# Minibinder design against a Chromatiaceae STAS domain-containing protein

The target was a STAS domain-containing protein from Chromatiaceae, possibly a single domain of it.

Target sequence: MTMQHTQLLQESNSIRAILREDLTASTVPSLQSQLKDALKQDVRDITFDFQQARSIDSTGIGLLLAAKNSLAAQQGHLRLINVPNGMFSLFKSMRLIDSLNVEAQGNTPDVQGNDTESELEQAFEQAQAA

Starting binder sequence: SNRFEKLIKLIKKHLGIDDEEVAKDFVKELRKDPEAVRTFLRAAKGERPDTKGLSPPSQMIVEALIASKEFPLN

Co-folded model of the target and the binder:
């Protein structure tokens, strides 16, 4: 086996975090450690690239929100790019598109979301309709 | 209610949700179940409560809060 790694590409005060797999409870601790070290270097902007990401759970969302809060304290910005349709729909149903500056993948085929993402999207949509 | 406003502040503070109407929506979801509110408040204090009995949206909200406190970036 190989270790799955998010690749951090830093230029000046910006980081592009290229996600290679899930952003979930199993991968968040390692990513948190990498980001914490990088943020000690006066980083102001982080872009999470989801092109190769497969799924996200509540732990992943928590890390993204923690990153947003940390960057906001330094007047920096968080952005999510290449977000697959399933994850984009989840963020939209939680009304986090603007807060996390979420940009969907272009003409990428619909990614089958995992059961958790689909269930949460439906639950939030029903709550908003009520 | 005083607890409603307190919950809104905690959502905005810990989940980074700047839009007050969005924060109100999260709080309205939690308030559907008094157990969800209690679980959220315990998580906000730094505990790691069990979320399995909560509705999926409330479970996501509480678990995201727990993760944001467990994996700080400062």

All structures and binding outcomes described here were computed from models of the two proteins together, and none was measured.

Candidate 1. D18E was predicted to be neutral relative to the starting design. In a binder loop, aspartate 18 formed a salt bridge with target K68, and glutamate kept it, suggesting that either acid could reach the lysine. The starting design remained the running best.

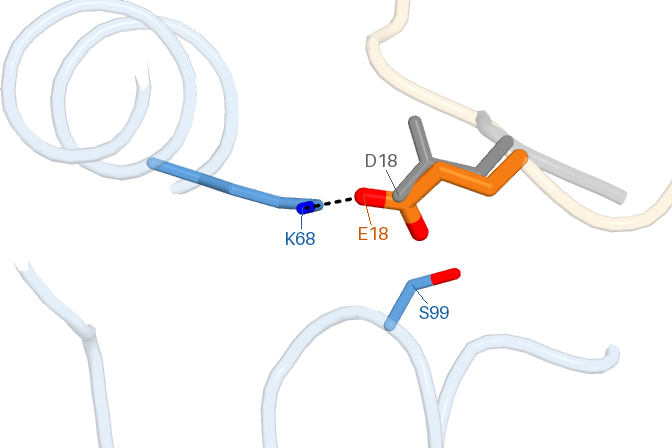
D18E near target K68 and S99, with the old side chain gray, the new one orange and target residues blue. Throughout, dashed lines are the polar contacts of just the one model drawn; the text counts only contacts that most of the models share.

Candidate 2. D25S+A67S was predicted to weaken binding and was dropped. In binder helix 2, S25 still touched target R95 but could not make the aspartate's salt bridge. In helix 4, S67 kept the alanine's contact with target T59 and added a hydrogen bond. Contacts with target L96 and A123 also disappeared. The lost charge pair may have outweighed the new bond, although neither replacement was tested alone.

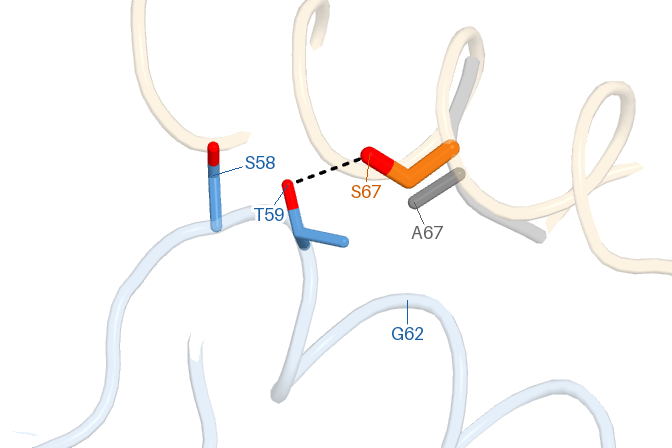
A67S beside target S58, T59 and G62.

Candidate 3. With I61D+S68D, predicted affinity fell sharply, and the pair was discarded. In binder helix 4, I61 had rested against target F124 and S68 against target G62, but the variant could not be placed on the target with confidence. Burying a charge against nonpolar surface is costly, which could account for the result at either position or both.

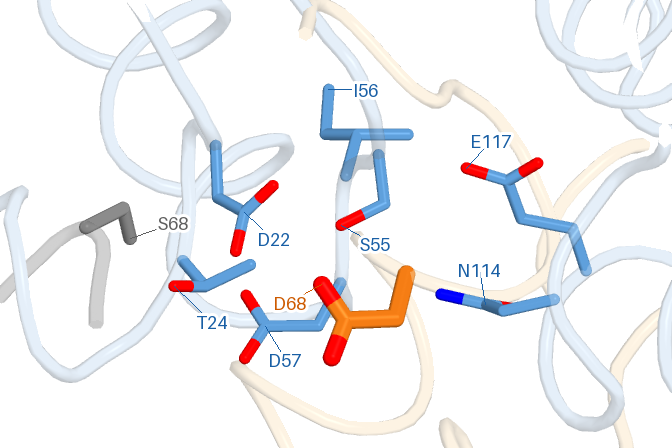
S68D, with the variant overlaid on the earlier design's pose, and target D22, T24, S55, I56, D57, N114 and E117.

Candidate 4. P57E ranked worse than the running best and was not kept. The proline, in binder helix 4, had lain against target A123 and F124, whereas glutamate found no lasting partner. Binder M60 also lost touch with target L120. An acid was probably a poor match for this nonpolar patch.

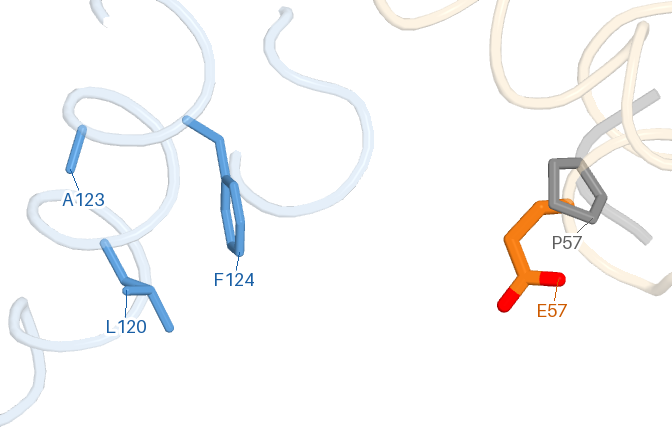
P57E with target L120, A123 and F124.

Candidate 5. A64L left predicted affinity about the same, so the running best stood. The alanine in binder helix 4 had only grazed target S58, I61 and G62, and leucine made firmer contact with the first two. Binder L15 lost its contact with target L65, however, and binder N74 no longer packed against target S70. These losses may have offset the fuller packing.

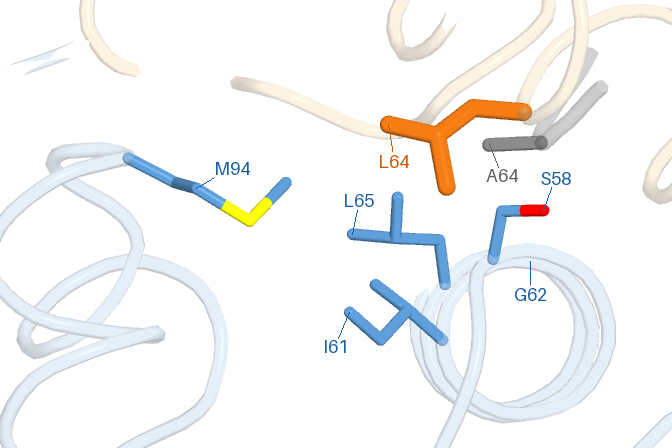
A64L among target S58, I61, G62, L65 and M94.

Candidate 6. G16N+V22P was predicted to be neutral and was not carried forward. The binder's loop glycine had scarcely reached target K68 and N69, while asparagine leaned on K68 and hydrogen-bonded to the backbone of target L65, with its own backbone bonding to target S99. In helix 2, proline preserved valine's contact with target R95. Binder A64 gained contact with target I61, but nonpolar contacts with target L96, L120 and A123 were lost, perhaps cancelling the gains.

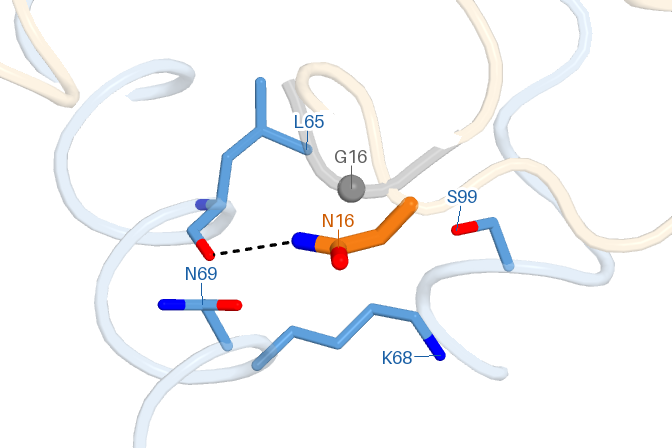
G16N with target L65, K68, N69 and S99.

Candidate 7. E63V was predicted to be deleterious and was set aside. Glutamate in binder helix 4 had hydrogen-bonded to target S58, which valine could only rest against. Binder I17 also lost target L96, and binder N74 lost target S70. The serine hydroxyl seemed to need a polar partner.

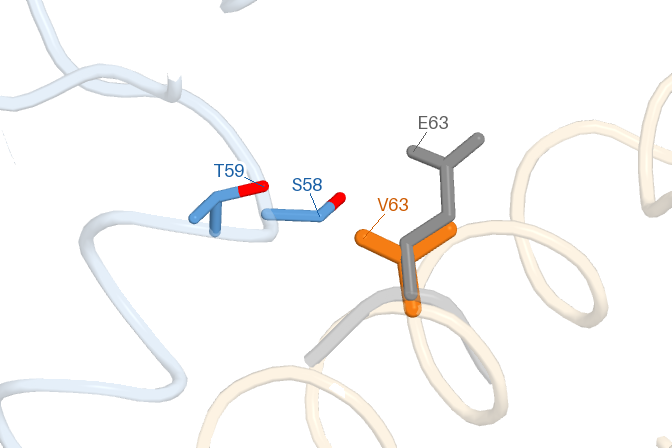
E63V next to target S58 and T59.

Candidate 8. G16T+I17V ranked about level with the running best and did not replace it. In the binder loop, threonine pressed against target K68, which glycine had only brushed, while the shorter valine lost isoleucine's contact with target L96. Binder A64 picked up target I61, but the salt bridge from binder D18 went, as did contacts with target L120 and A123. The contacts did not explain why these losses cost so little.

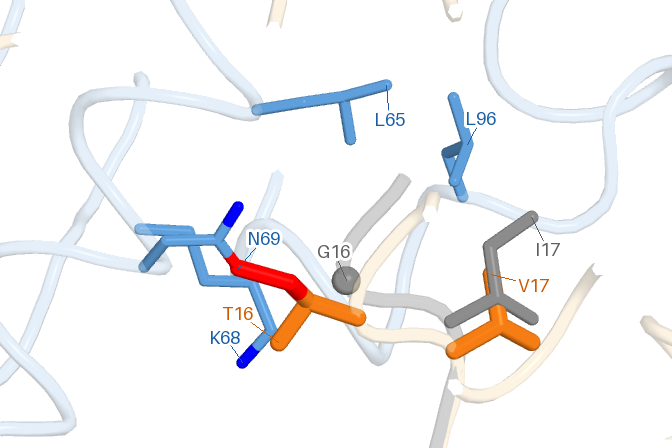
G16T+I17V with target L65, K68, N69 and L96.

Candidate 9. A64Q made the binder far less likely to bind, by the model, and was discarded. Alanine had sat just within reach of target S58, I61 and G62, but glutamine gave no reliable arrangement of the complex. Since leucine had been tolerated, the likelier problem was a polar amide buried without hydrogen-bond partners, rather than size alone.

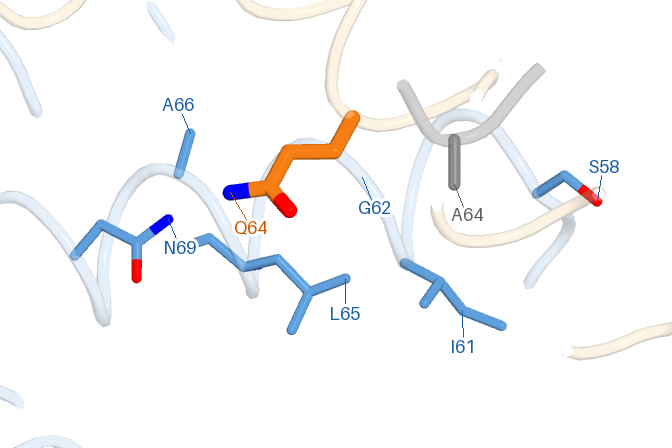
A64Q with target S58, I61, G62, L65, A66 and N69.

Candidate 10. Predicted affinity fell with A64Y+L73S, which was not kept. The binder shifted, and tyrosine lay against target G62, L65 and A66. In the binder's terminal loop, L73 had nestled among target Q32, L35, L39, L63 and A67, with a backbone hydrogen bond to target S70, whereas serine only skimmed target A73. Binder F71 gained target L35 and K36, but contacts with target L65, K68 and L96 were lost from binder positions 15 to 18. Either the bulky ring or the loss of a hydrophobic anchor could have moved the binder.

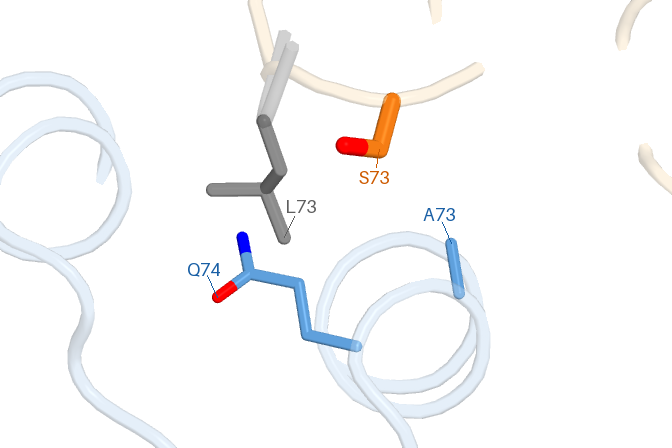
L73S near target A73 and Q74, with the old binder overlaid on the new pose.

Candidate 11. I61L was predicted to be neutral, leaving the running best unchanged. Isoleucine in binder helix 4 had touched target F124, and leucine made no consistent contact with the target. That particular contact therefore appeared dispensable.

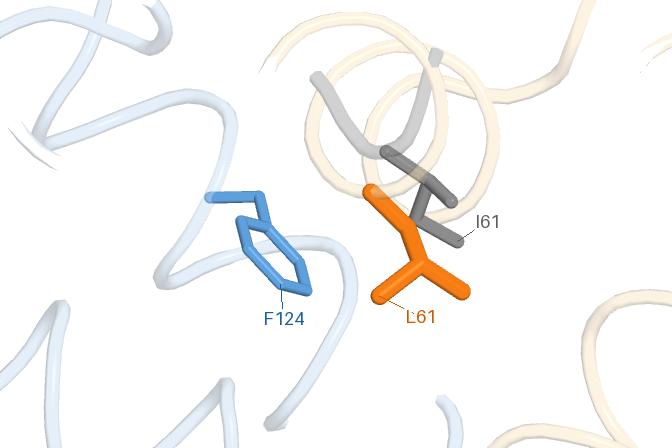
I61L and target F124.

Candidate 12. E63A was predicted to weaken binding and was dropped. Alanine hardly reached target S58, so the glutamate's hydrogen bond vanished with no other change in contacts. Together with the valine result, this pointed to the hydrogen bond as the useful feature of binder position 63.

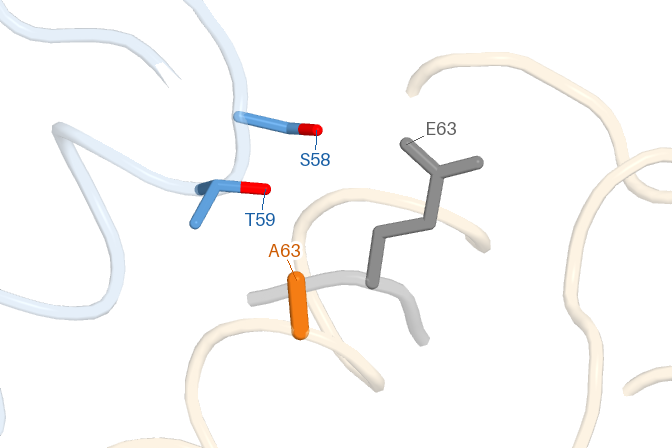
E63A next to target S58 and T59.

Candidate 13. G16T+F71S ranked far worse and was discarded. Binder G16 had made only glancing contacts, but the ring of F71, in the terminal loop, had covered target V28, P29, Q32 and T59. The variant had no dependable bound position. Because G16T had been tolerated in candidate 8, losing the ring was the more probable cause, though F71S was never tested alone.

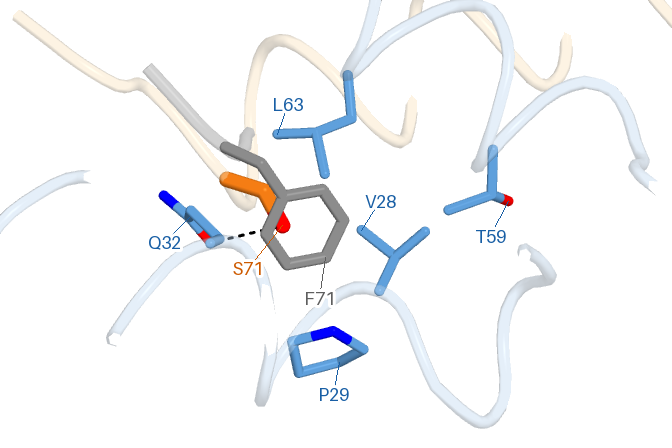
F71S with target V28, P29, Q32, T59 and L63.

Candidate 14. With E21D+S68V, predicted affinity rose sharply, and this became the running best. Position 21 in binder helix 2 had no persistent target contact with either acid. In helix 4, valine sat against target G62 as serine had, and binder L73 gained contact with target K36. Glycine leaves an exposed patch on a helix that a small hydrophobic side chain can cover, so valine was the plausible source of the gain, but the two replacements were not separated.

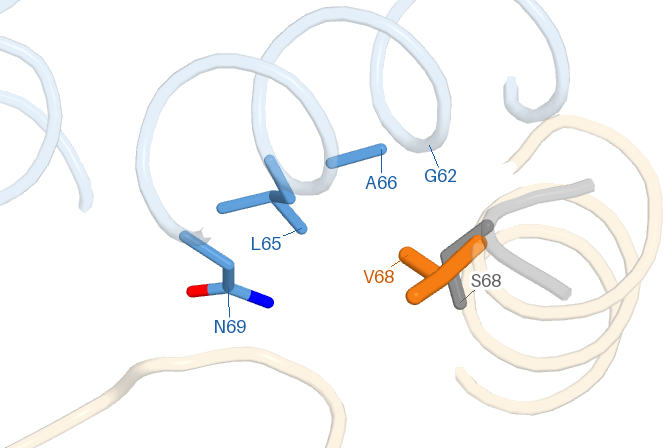
S68V with target G62, L65, A66 and N69.

Candidate 15. F71Y hardly changed predicted affinity relative to the new running best and was not adopted. Tyrosine covered the same target residues as phenylalanine, V28, P29, Q32 and T59, suggesting that the ring mattered and the hydroxyl added little. Binder M60 and I61 lost their contacts with target L120 and F124 at no evident cost.

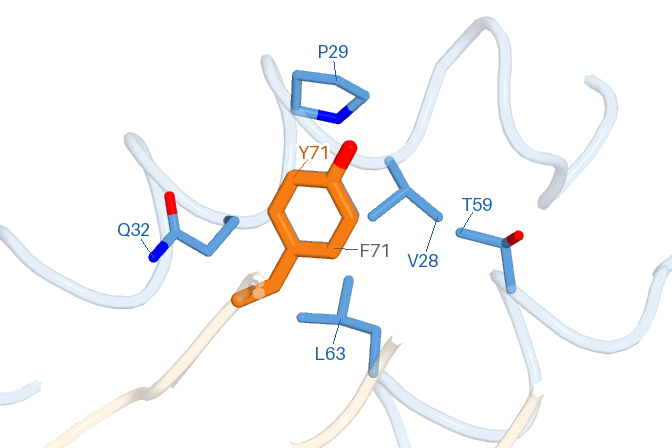
F71Y with target V28, P29, Q32, T59 and L63.

Candidate 16. V22W was predicted to be deleterious and was not kept. Tryptophan in binder helix 2 retained valine's contact with target R95 and added a hydrogen bond to the backbone of target M94. Binder I17 gained target L65, but binder M60 lost target S58 and L120, and binder P57 lost target A123. The large ring may have disturbed the seating of helix 4 in a way that the compact proline, tried earlier, had not.

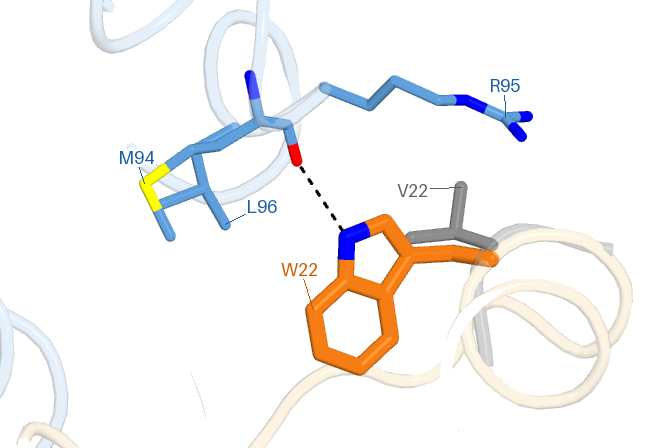
V22W with target M94, R95 and L96.

Candidate 17. A64I was predicted to strengthen binding and joined E21D+S68V in the running best. Where alanine had just skirted target S58 and G62, isoleucine fitted against target S58 and I61. Binder L15 lost target L65, and binder P57 lost target A123 and F124. A medium-sized hydrophobic side chain apparently suited this space. Leucine had reached the same residues without a gain, so the difference could have come from isoleucine's branching or from the changed background.

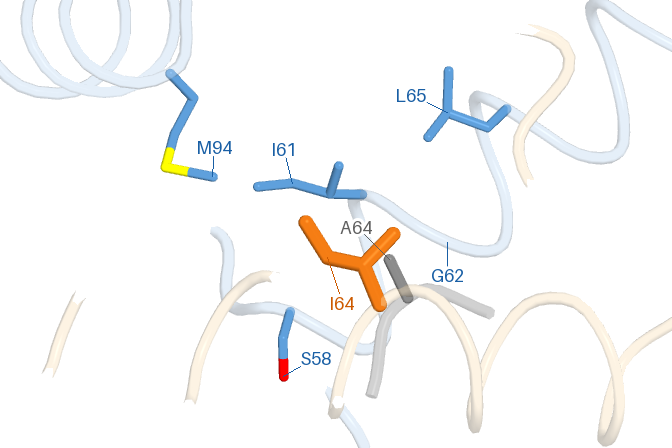
A64I among target S58, I61, G62, L65 and M94.

Candidate 18. I8M was predicted to be neutral, and the running best was retained. Neither side chain at this position in binder helix 1 made sustained contact with the target, consistent with a conservative swap away from the interface.

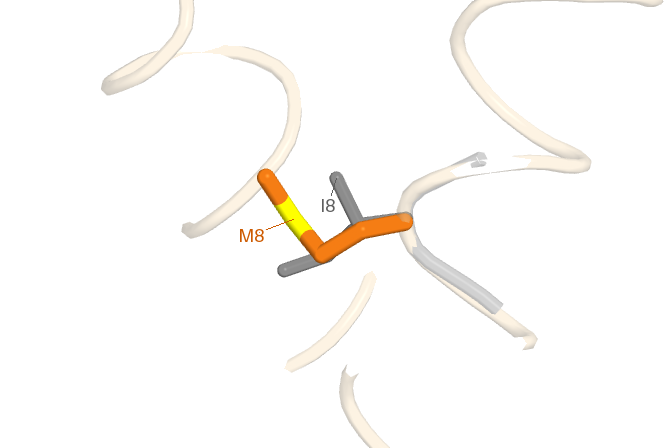
I8M, with no target residue close enough to be drawn.

Candidate 19. F26Y+P57K ranked better and became the running best. In binder helix 2, tyrosine kept phenylalanine's contact with target M94 and added a hydrogen bond to its backbone. In helix 4, P57 had by then no regular partner, while lysine also lay against M94, presumably through its hydrocarbon stem. Both replacements thus engaged the same methionine, and the gain could not be assigned to either alone.

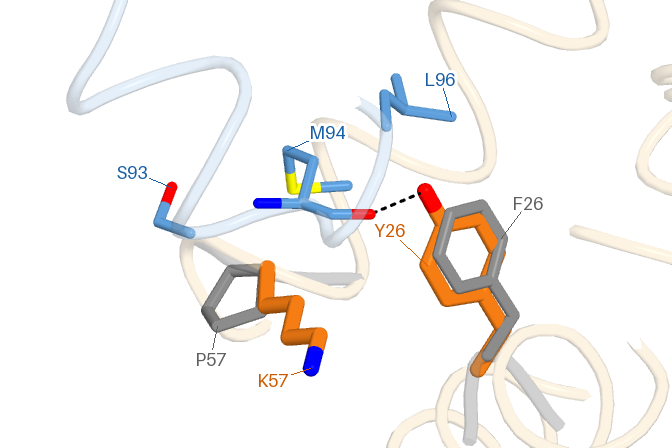
F26Y+P57K with target S93, M94 and L96.

The best design overall was candidate 19, carrying E21D+F26Y+P57K+A64I+S68V. It ranked far better than the starting design, and its interface was predicted with confidence.

Final binder sequence: SNRFEKLIKLIKKHLGIDDEDVAKDYVKELRKDPEAVRTFLRAAKGERPDTKGLSPKSQMIVEILIAVKEFPLN

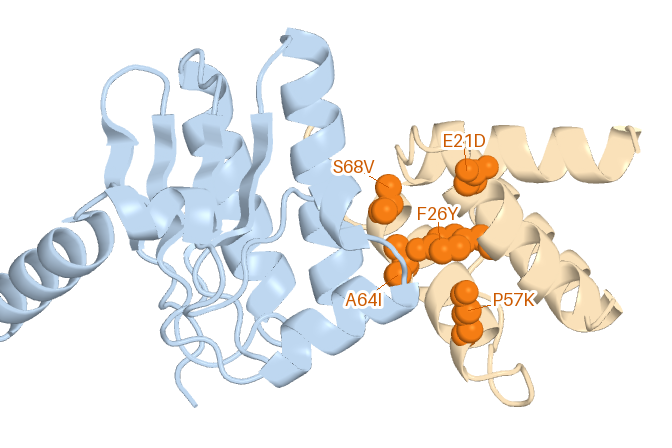
The final complex, with the target pale blue, the binder pale orange and side chains that differ from the start as orange spheres.

The predictions favored a binder that laid nonpolar side chains along the target helix bearing S58, I61 and G62. This meant isoleucine at binder position 64 and valine at 68, next to M60 and A67, with glutamate at 63 to hydrogen-bond to target S58. In the terminal loop, they favored an aromatic ring at 71 over target V28, P29, Q32 and T59, and retained leucine at 73 against target L35, L39 and L63. Target M94 was best served by tyrosine at binder position 26 together with lysine at 57. Acids at binder positions 18 and 25 faced target K68 and R95, although only the first still formed a salt bridge in the final model.

The predictions argued against glutamine at binder position 64, valine or alanine at 63, glutamate at 57 and tryptophan at 22. With less certainty, because they were tested only in pairs, they also disfavored aspartate at 61 or 68, tyrosine at 64, and serine at 25, 67, 71 or 73. Contacts with target L120, A123 and F124 appeared optional, and an added hydrogen bond did not reliably raise predicted affinity when packing was lost elsewhere.